The target is a class I SAM-dependent methyltransferase from Actinomycetes, or possibly one domain of it. The binding site lies mainly across its β-strands and the neighboring loops, where a 76-residue minibinder meets it with a strand and a helix.

Target sequence: DLDRVHALDERYDVVMLTAVWMHLDQAQRERAMARVAPLVRPGGLIALSLRHGPVPAGRRMFDVTAAETRALARRHGLETILESQGVSLLGGPAVWWDRLAFRSQR

Starting binder sequence: MFLILKVKLDGIESKDKSEAIEELVEKIIEVLKKIKNKKLKEELYEEAVILIEALGIANGGEDVSPYIKKVKEAFQ

The two are predicted to dock like this:
Amino acid sequence: DLDRVHALDERYDVVMLTAVWMHLDQAQRERAMARVAPLVRPGGLIALSLRHGPVPAGRRMFDVTAAETRALARRHGLETILESQGVSLLGGPAVWWDRLAFRSQR
Amino acid sequence: MFLILKVKLDGIESKDKSEAIEELVEKIIEVLKKIKNKKLKEELYEEAVILIEALGIANGGEDVSPYIKKVKEAFQ
Repeated sequence: DLDRVHALDERYDVVMLTAVWMHLDQAQRERAMARVAPLVRPGGLIALSLRHGPVPAGRRMFDVTAAETRALARRHGLETILESQGVSLLGGPAVWWDRLAFRSQR
Repeated sequence: MFLILKVKLDGIESKDKSEAIEELVEKIIEVLKKIKNKKLKEELYEEAVILIEALGIANGGEDVSPYIKKVKEAFQ
């Protein structure tokens, strides 16, 4: 029964998390990473970004550090293979992004 | 209002990953064109940049700037 084995070990080659991370508190981020990390196959990639800068009025966002995110990912079998930064194209020079790519070690 | 993109890519494990990178870029562009929320769209663009760069490194250091340009144009 190859489908059952396939479902447990190899799922997707790439997973991207968009507009999720900044709205989760620390405990929620731990649970989310635990659920997301198994979705990617061994050697597969996960990408996410972290927004830094002023928080828009009336919005609840957490300013999550790249260091915390790398450490959390490592606890879930994800090695950081690339990190870069970019100034926001929409938010002006005070808003910038940390970009993170992880590779599954499972 | 969030997005979790889960992708399977043909050729991602081969030595030449060019087709897999092209397929990913096309999928990202398709999603970008459907997104109306500008903040969601920008975050997807930022994630696309790092992902495409990582794949270029994995593909023998392939110059991925043409792909990033296409994704940026679809974002804007």

Every structure and binding outcome here comes from computation, not experiment. Each candidate is made from the template, the best design so far, and compared with it. Mutations are always in the binder, and the residues they contact belong to the target.

## Candidate 1

What follows from changing leucine 40 to methionine and glutamate 46 to valine? Leu40 rests on target Thr18 and Ala19, while Glu46 touches Trp97 and forms a salt bridge with Arg99.

Result: Computed binding goes down. Met40 keeps only Ala19, and Val46 touches Arg99 without pairing charges. Binder Glu42 also loses its hold on Trp97. Either mutation could be responsible.

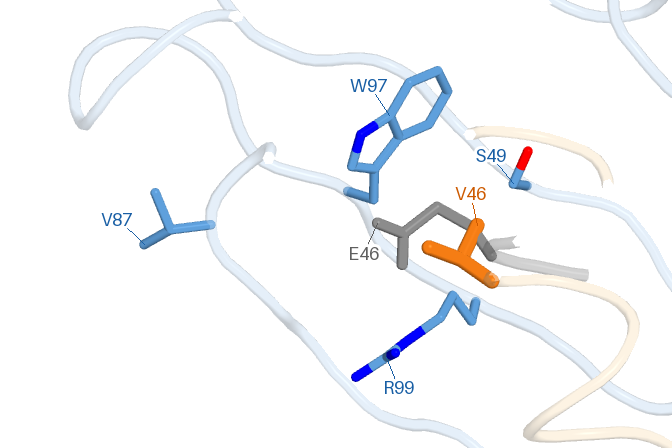
Glutamate 46 to valine near target Trp97 and Arg99, with the old side chain gray, the new one orange and target residues blue. These views use one predicted model apiece and draw its polar contacts as dashes; only those that persist from model to model count as bonds in the text.

## Candidate 2

How do leucine 44 to arginine and glutamate 47 to aspartate fare? Leu44 lies against target Met16. Glu47 hydrogen-bonds to Thr18 and Ser49 and touches Ala47 and Leu48.

Result: The pair is computed to be highly unfavorable, and the binder cannot be placed reliably. A charge beside Met16 or a shorter reach at position 47 might explain it.

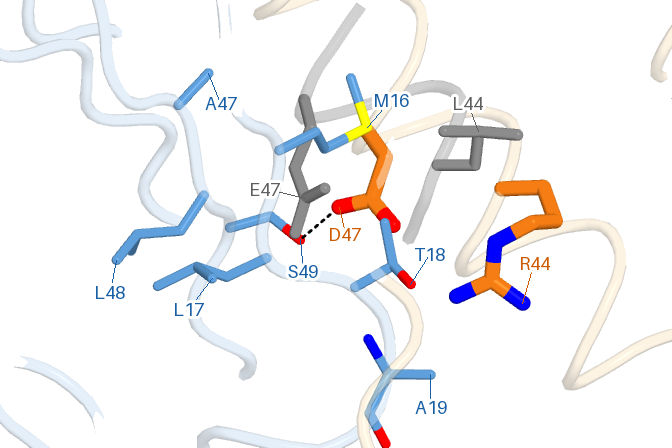
Glutamate 47 to aspartate and leucine 44 to arginine, with target Met16, Thr18 and Ser49.

## Candidate 3

What about glutamate 47 to leucine with phenylalanine 75 to tryptophan? Glu47 has its hydrogen bonds to target Thr18 and Ser49, and Phe75 leans on Leu89 and Leu90.

Result: This candidate is expected to be a stronger binder and becomes the template. Leu47 gives up the hydrogen bonds and nestles among target Met16, Thr18, Ala47, Leu48 and Arg99, while Trp75 makes no lasting contact. Burying a hydrophobic group in place of a charge plausibly helps, though the mutations are not tested separately.

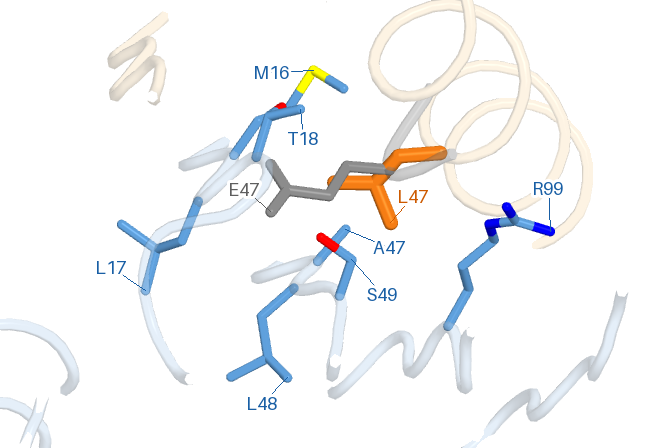
Glutamate 47 to leucine among target Met16, Thr18, Ala47, Leu48 and Arg99.

## Candidate 4

Does glutamate 46 to asparagine matter? In this template, Glu46 touches target Arg99 without a salt bridge.

Result: Computed binding goes up, and Asn46 joins Leu47 and Trp75 in the template. Asparagine touches the same arginine, so the contacts do not explain the gain.

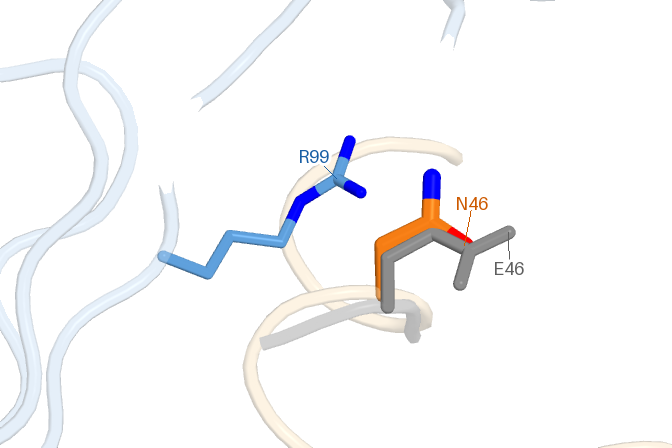
Glutamate 46 to asparagine beside target Arg99.

## Candidate 5

What is the effect of lysine 6 to serine and leucine 55 to methionine? Lys6, on the binder's strand, touches target Tyr12 and Leu39. Leu55, on the helix, meets Leu45.

Result: A weaker binder is expected. Ser6 retains Tyr12 but falls short of Leu39, and Met55 still meets Leu45. Losing lysine's long carbon chain may cost packing, but the methionine could also contribute.

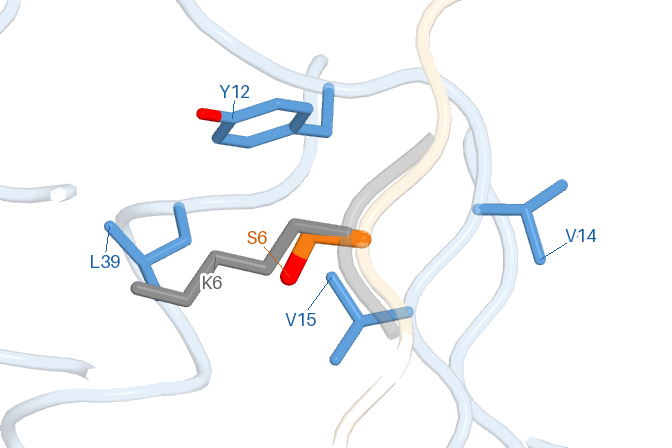
Lysine 6 to serine near target Tyr12 and Leu39.

## Candidate 6

What happens with alanine 48 to leucine and alanine 54 to serine? Ala48 only grazes target Met16, and Ala54 sits against Ile81.

Result: Computed binding goes down sharply, with no dependable binding arrangement. Leucine may crowd a tight space, or serine's hydroxyl may suit its hydrophobic neighbor poorly.

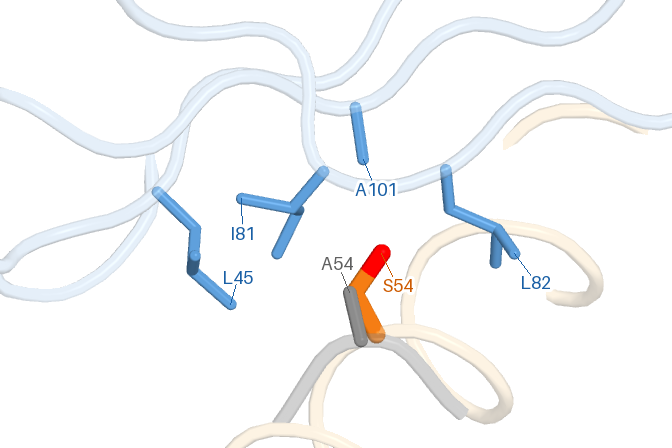
Alanine 54 to serine near target Leu45, Ile81 and Leu82.

## Candidate 7

How does the binder respond to valine 7 to leucine and leucine 55 to alanine? The backbone of Val7 hydrogen-bonds to those of target Asp13 and Val14, while Leu55 covers Leu45.

Result: It is expected to be a much weaker binder. Leu7 preserves the backbone bonds and adds packing on Val14, but Ala55 no longer reaches the target. Uncovering Leu45 is one possible cause, although the larger residue at position 7 cannot be excluded.

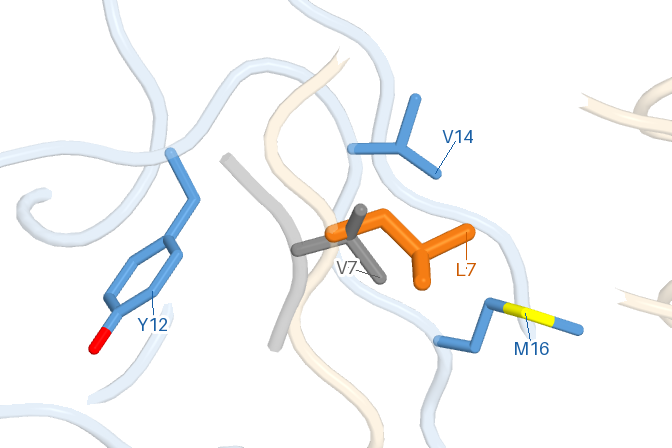
Valine 7 to leucine near target Tyr12, Val14 and Met16.

## Candidate 8

What comes of serine 14 to lysine with leucine 47 to valine? Ser14 has no persistent target contact, whereas Leu47 touches Met16, Thr18, Ala47, Leu48 and Arg99.

Result: The combination is computed to be strongly unfavorable. Lys14 also stays clear of the target. Val47 loses Thr18 and Arg99, and binder Glu43 loses its salt bridge to Arg99, making the shorter valine the likelier cause.

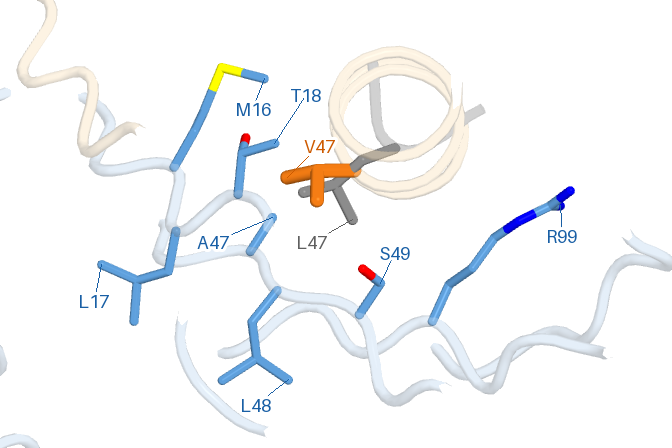
Leucine 47 to valine, with target Met16, Thr18, Ala47, Leu48 and Arg99.

## Candidate 9

What does leucine 51 to lysine do? Leu51 sits among target Val14, Met16, Leu45 and Ala47.

Result: Computed binding goes down steeply, and the binder's position becomes uncertain. This patch is hydrophobic, so lysine would probably have to shed water without gaining a charge partner.

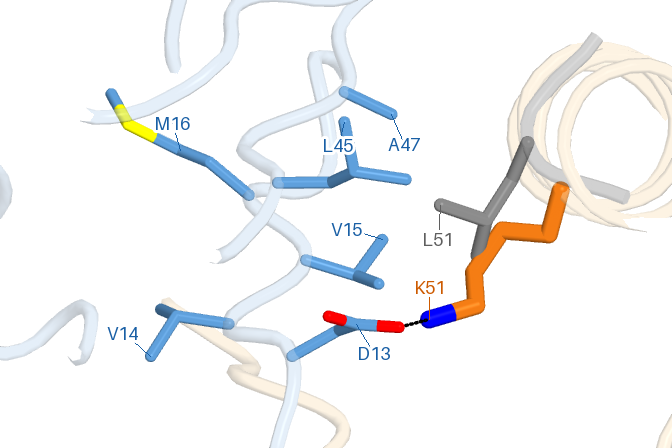
Leucine 51 to lysine among target Val14, Met16, Leu45 and Ala47.

## Candidate 10

Does alanine 58 to valine make a difference? Ala58 just brushes target Arg103.

Result: Computed binding is essentially unchanged, and the template keeps alanine. Val58 makes fuller contact with Arg103, but this spot may be too peripheral to matter.

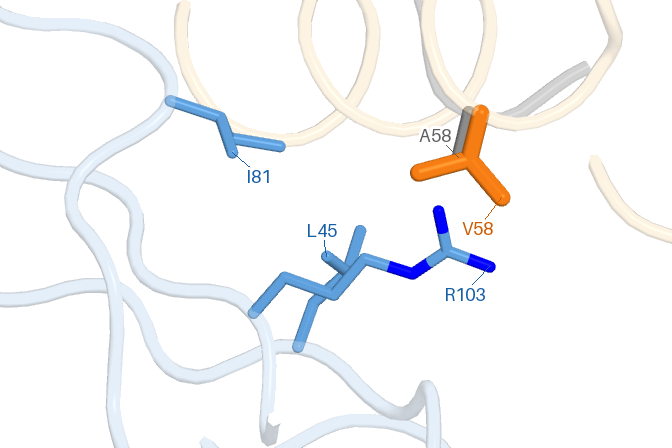
Alanine 58 to valine near target Ile81 and Arg103.

## Candidate 11

How do isoleucine 4 to valine and lysine 8 to glutamate perform? Ile4 contacts target Leu17 and Val20, and Lys8 lies along Glu10 and Tyr12.

Result: A far weaker binder is expected, with no trustworthy model of the complex. Glu8 might be repelled by the acidic loop around target Glu10, and Val4 offers less hydrophobic surface. Their effects cannot be separated.

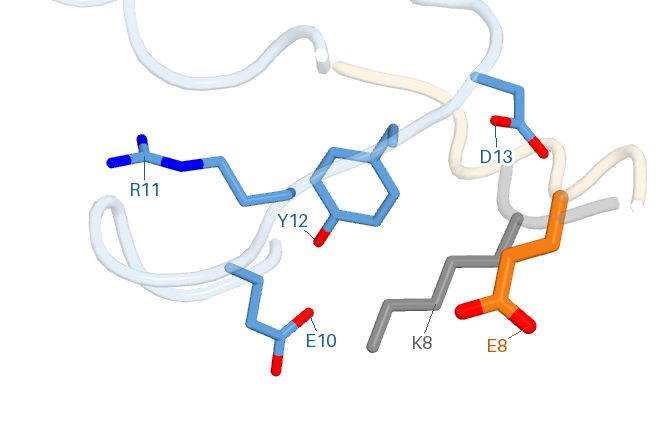
Lysine 8 to glutamate beside target Glu10, Tyr12 and Asp13.

## Candidate 12

What about glutamate 43 to lysine? Glu43 touches target Thr18, Ser49 and Trp97 and forms a salt bridge with Arg99.

Result: The mutation is computed to be very unfavorable. Lys43 retains only Trp97. Reversing the charge removes the salt bridge and probably pushes the side chain away from Arg99.

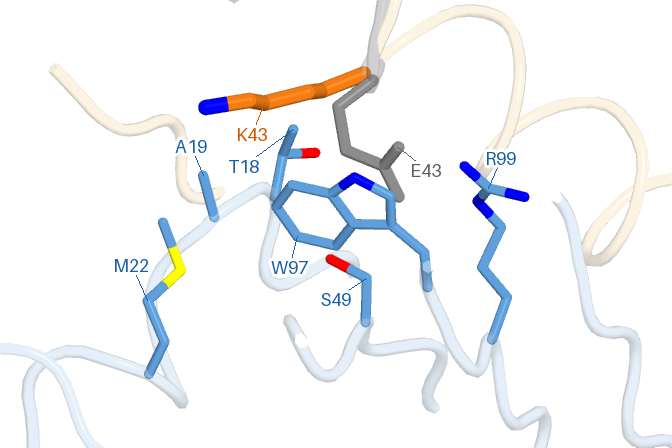
Glutamate 43 to lysine near target Thr18, Ser49, Trp97 and Arg99.

## Candidate 13

How does leucine 47 to valine fare alone? Leu47 spans from target Met16, Ala47 and Leu48 to Thr18 and Arg99.

Result: Computed binding goes down by a wide margin. Val47 again misses Thr18 and Arg99, so this mutation suffices for a large loss without Lys14. Valine seems too short for the space, and it is also a poorer helix former.

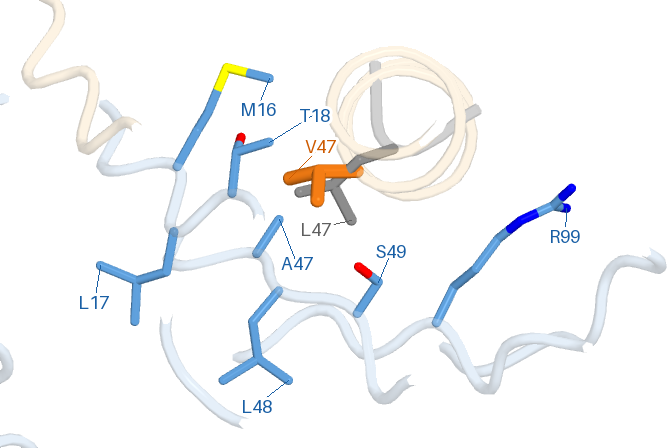
Leucine 47 to valine alone, with target Met16, Thr18 and Arg99.

## Candidate 14

And leucine 47 to glutamine? Leu47 presents a nonpolar side chain to target Met16 and the surrounding residues.

Result: This is expected to be a much weaker binder. Gln47 hydrogen-bonds to target Thr18, Ser49 and the Leu17 backbone, much as the original glutamate bonded here, but loses Met16 and Arg99. Those bonds apparently do not repay the cost of burying a polar group and losing hydrophobic packing.

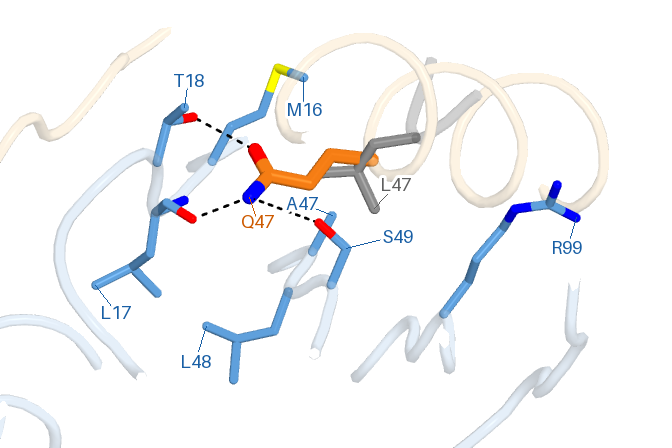
Leucine 47 to glutamine, with target Met16, Leu17, Thr18 and Ser49.

## Candidate 15

What follows from leucine 3 to serine and glutamate 43 to aspartate? Leu3 pairs backbone to backbone with target Thr18. Glu43 touches Thr18, Ser49 and Trp97 and pairs with Arg99.

Result: The candidate is computed to be unfavorable. Ser3 keeps the backbone pairing. Asp43 keeps the salt bridge and hydrogen-bonds to Ser49 and the Ala19 backbone, but leaves Trp97. Binder Leu47 also loses target Met16. Added polar bonds may not offset the lost packing, though neither mutation can be singled out.

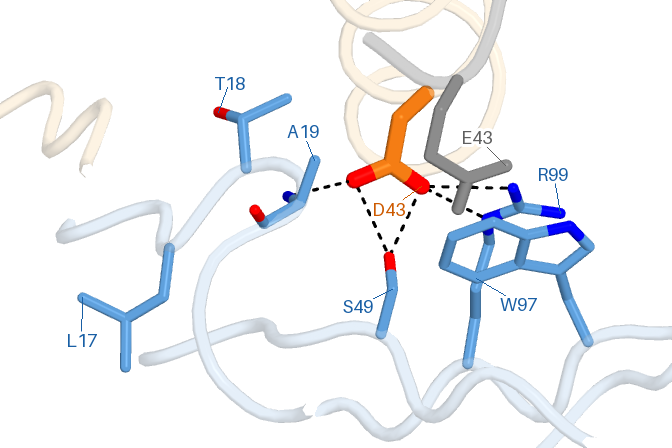
Glutamate 43 to aspartate near target Ala19, Ser49, Trp97 and Arg99.

## Candidate 16

What is the effect of isoleucine 4 to tyrosine? Ile4 rests against target Leu17 and Val20.

Result: Computed binding goes down markedly. Tyr4 keeps Leu17 but trades Val20 for Val15. The bulky ring probably fits this surface less well than isoleucine does.

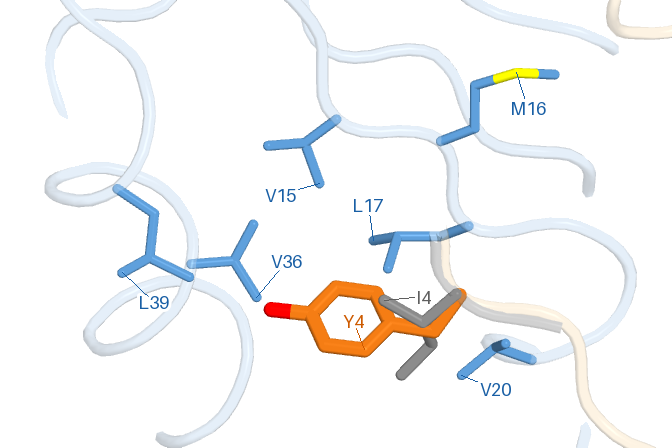
Isoleucine 4 to tyrosine near target Val15, Leu17 and Val20.

## Candidate 17

What does glutamate 42 to leucine change? Glu42 hydrogen-bonds to target Ser88 and the backbones of Leu89 and Leu90, and also packs against both leucines.

Result: The mutation is computed to be about neutral, and the template stays. Leu42 touches only Leu90. The lost hydrogen bonds may contribute little, since water competes for such bonds at an exposed loop.

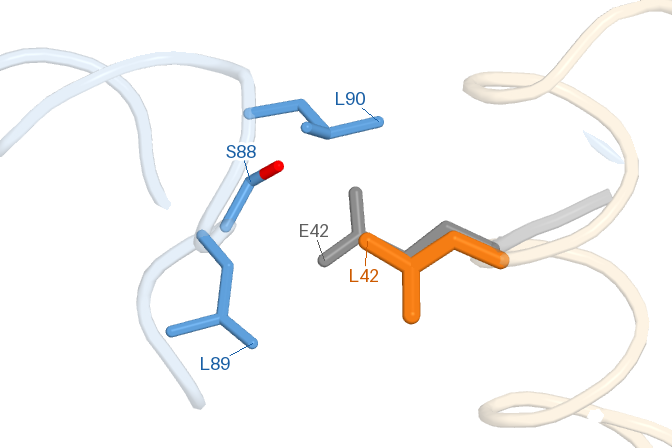
Glutamate 42 to leucine beside target Ser88, Leu89 and Leu90.

## The overall best design

The best design is candidate 4, carrying glutamate 46 to asparagine, glutamate 47 to leucine and phenylalanine 75 to tryptophan. It is expected to be a much stronger binder than the starting design, and its interface is predicted with confidence.

Final binder sequence: MFLILKVKLDGIESKDKSEAIEELVEKIIEVLKKIKNKKLKEELYNLAVILIEALGIANGGEDVSPYIKKVKEAWQ

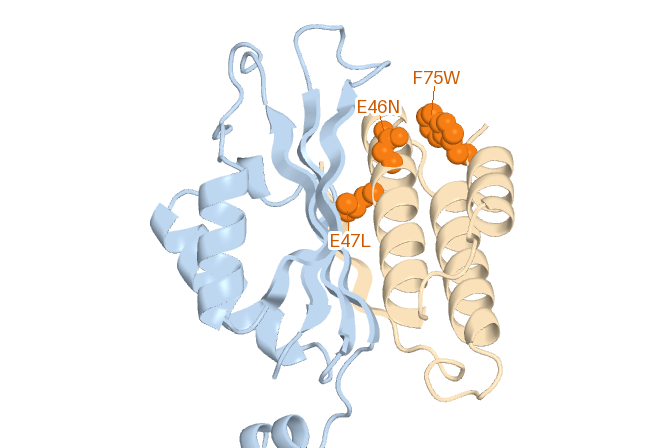
The final complex, with the target pale blue, the binder pale orange and side chains that differ from the start as orange spheres.

## What this target wants

The predictions favor a binder strand that pairs through Leu3, Leu5 and Val7 with the target backbone from Asp13 to Thr18. On that strand, isoleucine suits position 4, against target Leu17 and Val20, better than tyrosine does.

Along the binder's helix, they favor leucines at 47 and 51 over the hydrophobic patch around target Met16 and Ala47. Beside target Arg99, they favor glutamate at 43 and asparagine at 46. Binder positions 42 and 58 tolerate the substitutions tried. Paired mutations suggest, less firmly, keeping the binder's Lys6, Lys8, Leu44 and Leu55 and its small alanines at 48 and 54.

The predictions argue against a short or polar side chain at binder position 47, a charge at 51 and a positive charge at 43. In the center of this site, they favor well-fitted hydrophobic packing over extra hydrogen bonds.